Substitutions in a minibinder against a Hymenobacter XRE family regulator

A tyrosine projects from a helix of the target, an XRE family transcriptional regulator from Hymenobacter, beside a patch of leucine, valine and phenylalanine side chains. A 65-residue helical minibinder is modelled against this surface. None of the binders here has been made or assayed, and all structures and binding effects are predictions.

Target sequence: MLTAPATPLPAYDQAQVDKRFLVELDRLLQAGAFTSYREWGLTLGVNPNYVAAIAAGRYHCNLKLLYDTVRHFPGCDFNYVVFGSAIYARPEPKEAPKRALGRRTKAPIST

Starting binder, the first lead: VSIRELIEELGREFEGPEEVKEILRRLLRFIRTEQFMRYFIELIRRDKWFRKSFRELVREWRRRR

The predicted pose of the binder on its target:
Amino acid sequence: MLTAPATPLPAYDQAQVDKRFLVELDRLLQAGAFTSYREWGLTLGVNPNYVAAIAAGRYHCNLKLLYDTVRHFPGCDFNYVVFGSAIYARPEPKEAPKRALGRRTKAPIST
Amino acid sequence: VSIRELIEELGREFEGPEEVKEILRRLLRFIRTEQFMRYFIELIRRDKWFRKSFRELVREWRRRR
């Protein structure tokens, strides 16, 4: 869909941007652009736990994170992350990739 | 209104207009069409969270320089 809406801009959907960002990181990981989310984090100088935090909804993919990711890993598709189905005929992700969720990496739960 | 004019207008809305314009130009280079460049700029103007996200990037850019 290359035709921009002649109508008002659609509302920005941060949750969809977050999911698309995680889809791109998972794709890059599977393609071997980086070997782990730890490597991604070290390359950017950010805590790799941001991946799990975004997947859980505790943090959001902001422009700094996206910009730095695209700069270091040009395979990351800036247009897909920001615009999604507005620019691509591609299904919107319903869930974060399972690798991004992390498995019981949280501090022990106080009960 | 041209992309160049939109960049100038947005720069005037922030502190540090030259850094704002520089970062915006860098971000826009990733975007496939002028149509979506306009949409991106409107997101910065209209969406509270996206505008905050952009402002944070500009501040970080200035700190690193």

Every substitution is in the binder, and each candidate is built from and compared with the current lead.

1. With p.Phe30Tyr and p.Leu43Met, predicted binding is essentially unchanged. Tyr30, in helix 2, keeps target Val70 and Phe78 but loses Tyr67 and a backbone hydrogen bond to Asn79. Met43, in helix 3, adds target Leu9 and Phe83 to its Tyr12 contact. Gains and losses may cancel, and neither substitution is kept.

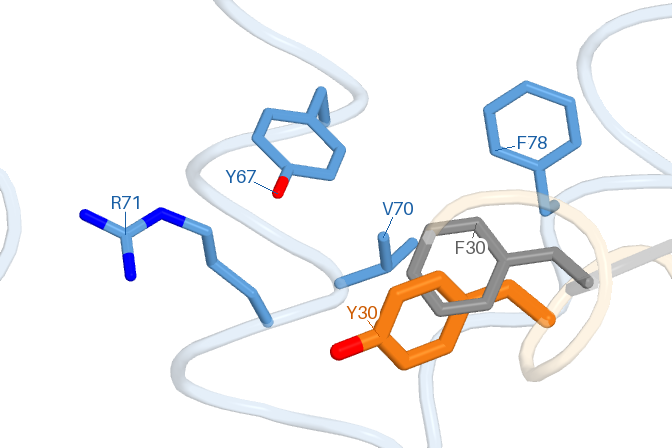
p.Phe30Tyr near target Tyr67, Val70 and Phe78, with the old side chain gray, the new one orange and target residues blue. Throughout, dashed lines are the polar contacts of just the one model drawn; the text follows the consensus of the predictions, so the two can differ.

2. Combining p.Tyr39Ile and p.Ser53Gln leaves predicted affinity about level. Ile39, in helix 3, trades target Leu9 for Pro10 while retaining Phe83. Gln53, in helix 4, preserves the hydrogen bond to the target Leu63 backbone and adds one to Gln14. The extra polar contact brings no evident net benefit, and the current lead stands.

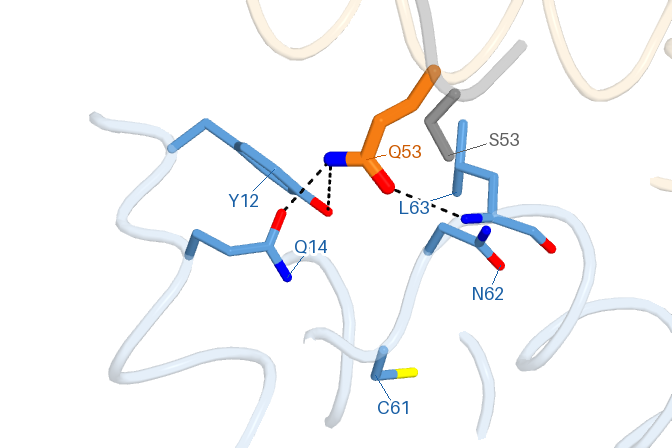
p.Ser53Gln near target Gln14, Asn62 and Leu63.

3. The candidate carrying p.Phe50Val and p.Glu60Tyr performs much like the current lead in silico. In helix 4, the smaller Val50 still touches target Tyr12 but no longer reaches Leu63. Tyr60 lies against target Lys64, as glutamate did. A ring at position 50 appears dispensable here, although the pair is not adopted.

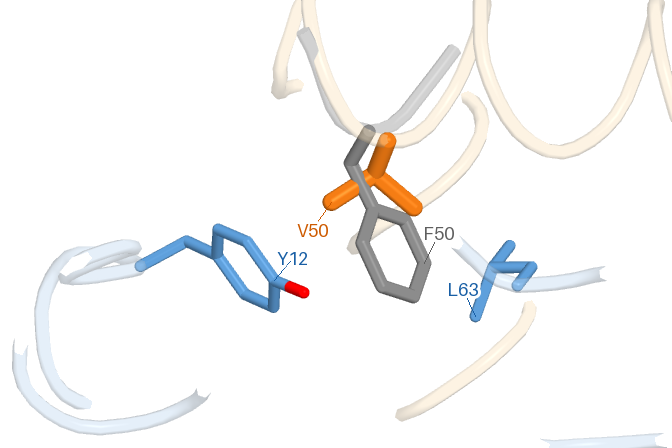
p.Phe50Val near target Tyr12 and Leu63.

4. Pairing p.Phe30Tyr with p.Phe50Leu gives a better predicted binder. Tyr30 this time retains target Tyr67, Val70 and Phe78, and the backbone hydrogen bond to Asn79 now comes from binder Ile31. Leu50 spans target Tyr12 and Leu63, while binder Leu43 gains Leu9 and Phe83. Leucine may let neighboring side chains settle more closely, but neither substitution is tested alone. This becomes the current lead.

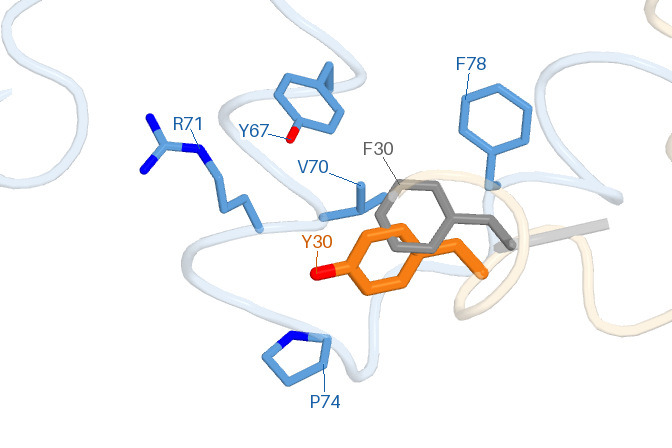
p.Phe30Tyr near target Tyr67, Val70, Arg71 and Phe78.

5. Predicted affinity decreases sharply with p.Leu27Met, p.Gln35Leu and p.Leu50Glu. Met27, in helix 2, holds target Tyr67 but loses Phe78, and position 35 goes from marginal contact to none that persists. Glu50 hydrogen-bonds to target Tyr12, yet places a carboxylate against Leu63. The cost of shielding that charge from water may outweigh the bond. All three are discarded.

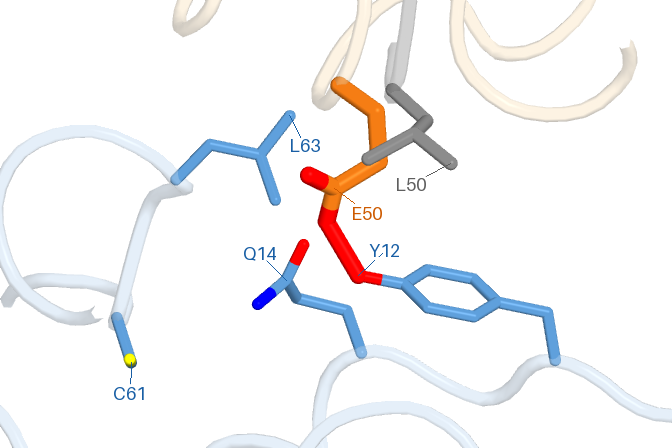
p.Leu50Glu near target Tyr12, Gln14 and Leu63.

6. After p.Tyr30His and p.Phe36Leu, predicted binding is about the same. His30 covers the same target Tyr67, Val70 and Phe78 as tyrosine and regains the backbone bond to Asn79. Leu36, in helix 3, keeps target Ile87 and exchanges Leu2 and Asn79 for Phe83. Both positions seem to tolerate smaller side chains, and the current lead is retained.

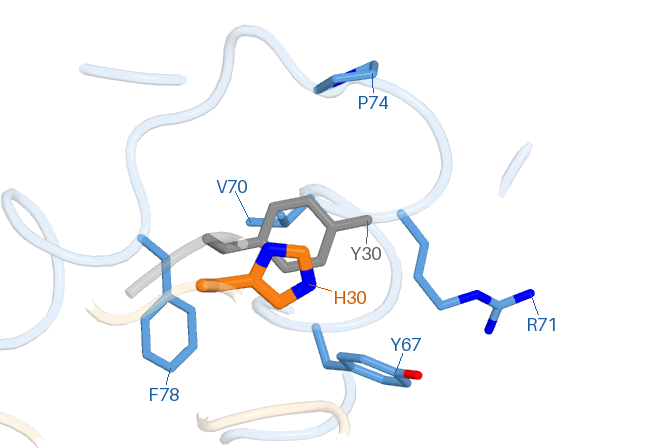
p.Tyr30His near target Tyr67, Val70 and Phe78.

7. A candidate with p.Leu43Met, p.Glu56Asp and p.Leu57Met outperforms the current lead in silico. Met43 gives up target Leu9, keeps Phe83 and adds Pro10, Tyr12 and Val82. Met57, in helix 4, extends from target Lys64 alone to Leu63 and Tyr67 as well. Position 56 has no stable contact either way. Long, flexible methionines plausibly fit this uneven nonpolar surface, though Met43 brought no net gain in candidate 1. All three are carried forward.

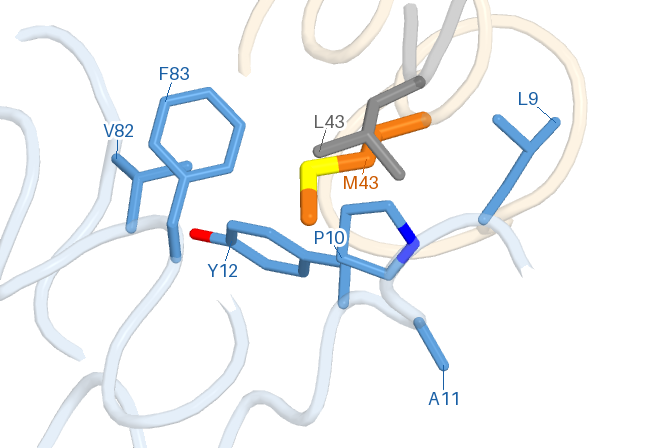
p.Leu43Met near target Pro10, Tyr12, Val82 and Phe83.

8. Introducing p.Tyr39Phe and p.Phe40Tyr yields a much poorer predicted binder. Phe39 still meets target Leu9 and Phe83, and Tyr40, also in helix 3, still meets Leu63, Phe78 and Val82. Only the contact of binder Met43 with target Pro10 disappears, so contacts explain little. One possibility is that the new hydroxyl at position 40 is buried without a partner. The pair is dropped.

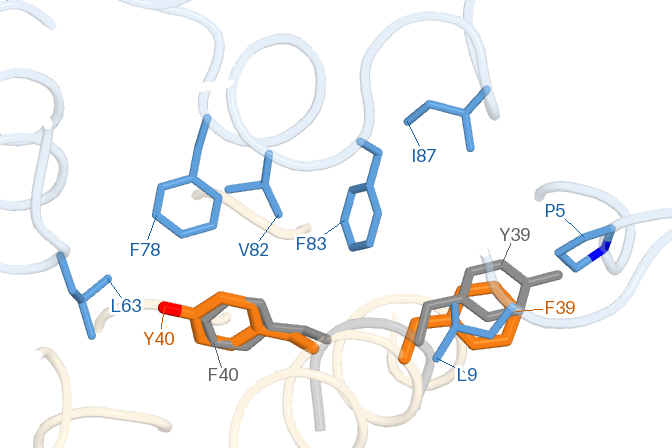
p.Phe40Tyr and p.Tyr39Phe near target Leu9, Leu63, Phe78, Val82 and Phe83.

9. With p.Ile31Ser and p.Leu50Val, predicted affinity is far lower. Ile31, in the loop after helix 2, rests on target Phe78 and hydrogen-bonds to Asn79 through the backbone, whereas serine only grazes Asn79. Val50 keeps target Tyr12. Because valine was tolerated in candidate 3, albeit in another background, the lost hydrophobic loop contact is the likelier cause. Neither is kept.

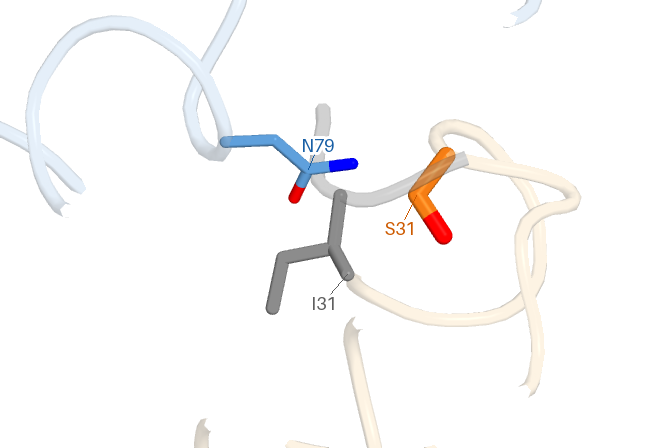
p.Ile31Ser near target Asn79, with the old binder superimposed on the new pose.

10. The combination of p.Leu50Gly and p.Glu60Leu underperforms in silico. Glycine all but abandons target Tyr12 and, being flexible, may also destabilize helix 4. Leu60 remains against target Lys64 but cannot complement its charge. The current lead is unchanged.

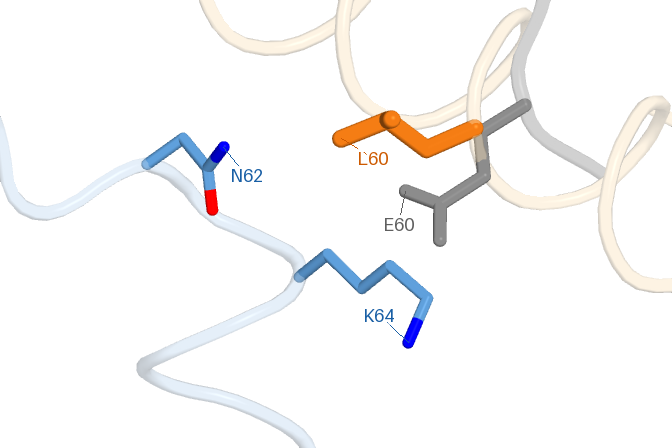
p.Glu60Leu near target Asn62 and Lys64, with the old binder superimposed on the new pose.

11. Predicted binding is reduced by p.Tyr30Trp, p.Tyr39Arg and p.Leu50Met together. Trp30 adds target Arg71 and a backbone bond to Asn79, and Met50 reaches Leu63 as well as Tyr12. Arg39 keeps target Leu9 but loses Phe83. A charge beside this nonpolar patch may offset the added packing, although the three effects cannot be separated. The candidate is set aside.

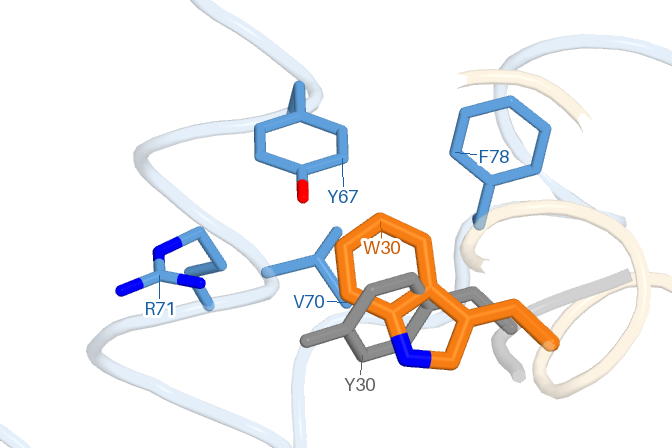
p.Tyr30Trp near target Tyr67, Val70, Arg71 and Phe78.

12. For p.Asp47Ala with p.Met57Ser, predicted affinity decreases steeply. Ala47, in the loop before helix 4, still touches target Tyr12. Ser57 replaces packing against target Leu63, Lys64 and Tyr67 with a hydrogen bond to the Lys64 backbone. That is probably a poor exchange for nonpolar coverage, though losing the aspartate could also unsettle the loop. Both are rejected.

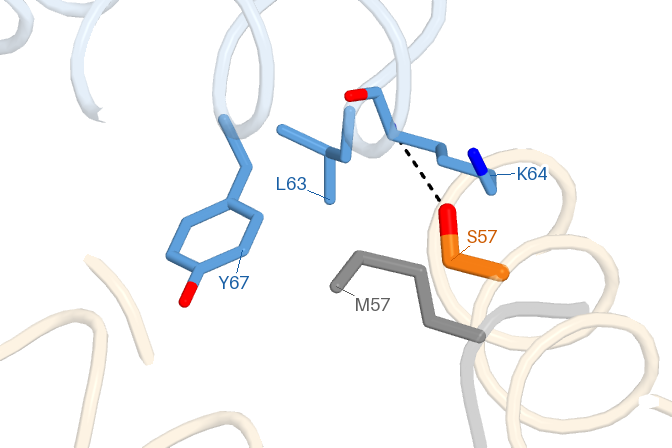
p.Met57Ser near target Leu63, Lys64 and Tyr67.

13. With p.Val1Gln and p.Leu27Ile, predicted binding is improved. The N-terminal residue makes no lasting target contact in either form. Ile27 keeps target Tyr67 and Phe78 and adds Leu63, suggesting that its branching suits the space among them. Nearby, binder Ile31 regains target Phe83, and the backbone bonds to Asn79 return to Tyr30 and Arg32. This candidate becomes the current lead.

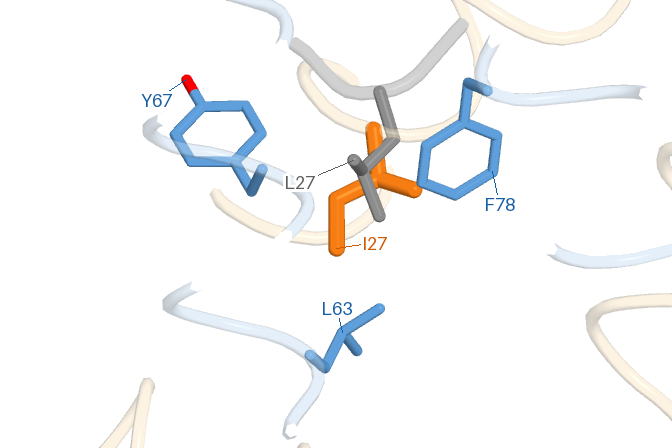
p.Leu27Ile near target Leu63, Tyr67 and Phe78.

14. The substitutions p.Ile27Ser, p.Glu42Ser and p.Leu50His make a far poorer predicted binder. Previously, Ile27 met target Leu63, Tyr67 and Phe78, Glu42 in helix 3 met Leu9, and Leu50 met Tyr12 and Leu63. The candidate cannot be placed reliably, so its contacts are unknown. Making two hydrophobic positions polar is a plausible cause. None is kept.

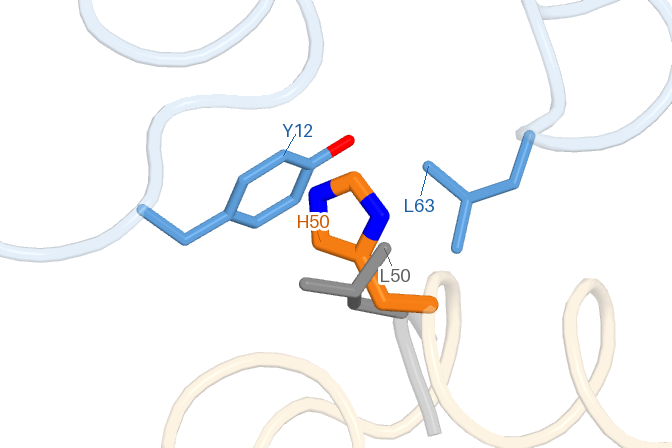
p.Leu50His near target Tyr12 and Leu63.

15. Predicted affinity is much lower with p.Arg26His and p.Phe54Trp. His26, in helix 2, stays against target Tyr67 and gains a hydrogen bond to it. Trp54, in helix 4, touches target Leu63 as phenylalanine did. However, binder Ile27 loses Leu63 and Glu60 loses a salt bridge to target Lys64, perhaps because the larger ring displaces its neighbors. The current lead stands.

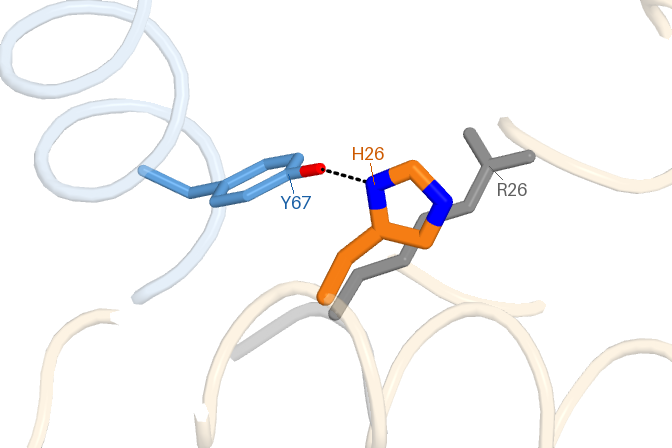
p.Arg26His near target Tyr67.

16. Together, p.Tyr30Phe and p.Phe54Trp underperform by a wide margin in silico. Both positions retain their target partners, so contacts do not explain the result. Trp54 is shared with candidate 15, while Phe30 served in the starting binder, which suggests, without proving, that tryptophan is too bulky beside target Leu63. The pair is discarded.

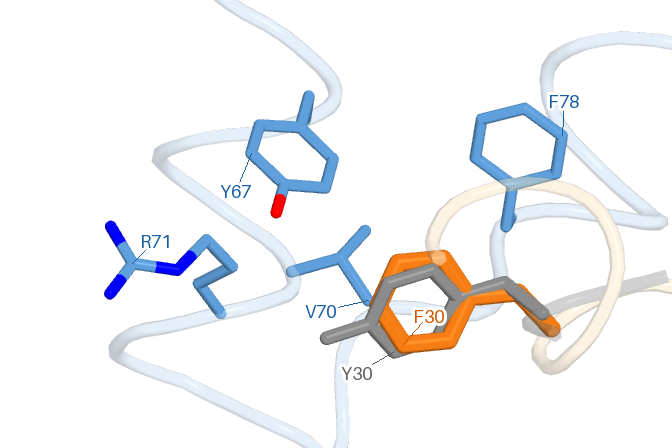
p.Tyr30Phe near target Tyr67, Val70 and Phe78.

Candidate 13 is the best overall, a far better predicted binder than the starting design, with a confidently modelled interface. It carries p.Val1Gln, p.Leu27Ile, p.Phe30Tyr, p.Leu43Met, p.Phe50Leu, p.Glu56Asp and p.Leu57Met.

Final sequence: QSIRELIEELGREFEGPEEVKEILRRILRYIRTEQFMRYFIEMIRRDKWLRKSFRDMVREWRRRR

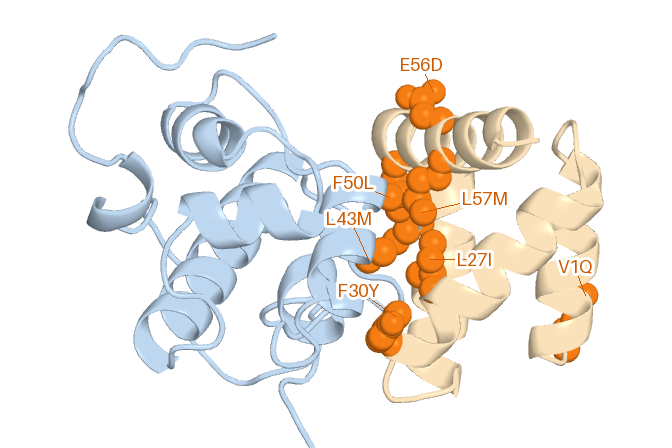
The final complex, with the target pale blue, the binder pale orange and side chains that differ from the start as orange spheres.

For this target, the predictions favor close nonpolar packing over added side-chain hydrogen bonds. Around target Leu63, Tyr67 and Phe78, they favor binder Ile27, a ring such as tyrosine at 30, hydrophobic Ile31, phenylalanines at 40 and 54, and Met57. Toward target Tyr12 and Phe83, they favor Met43, a medium-sized aliphatic residue such as leucine at 50, and hydrophobic side chains at 36 and 39. Backbone hydrogen bonds to target Asn79 and the salt bridge from binder Glu60 to target Lys64 complete the modelled interface. Although substitutions are assessed only in combination, the predictions argue against serine at 27, 31 or 57, glycine or polar residues at 50, arginine at 39, tyrosine at 40 and tryptophan at 54.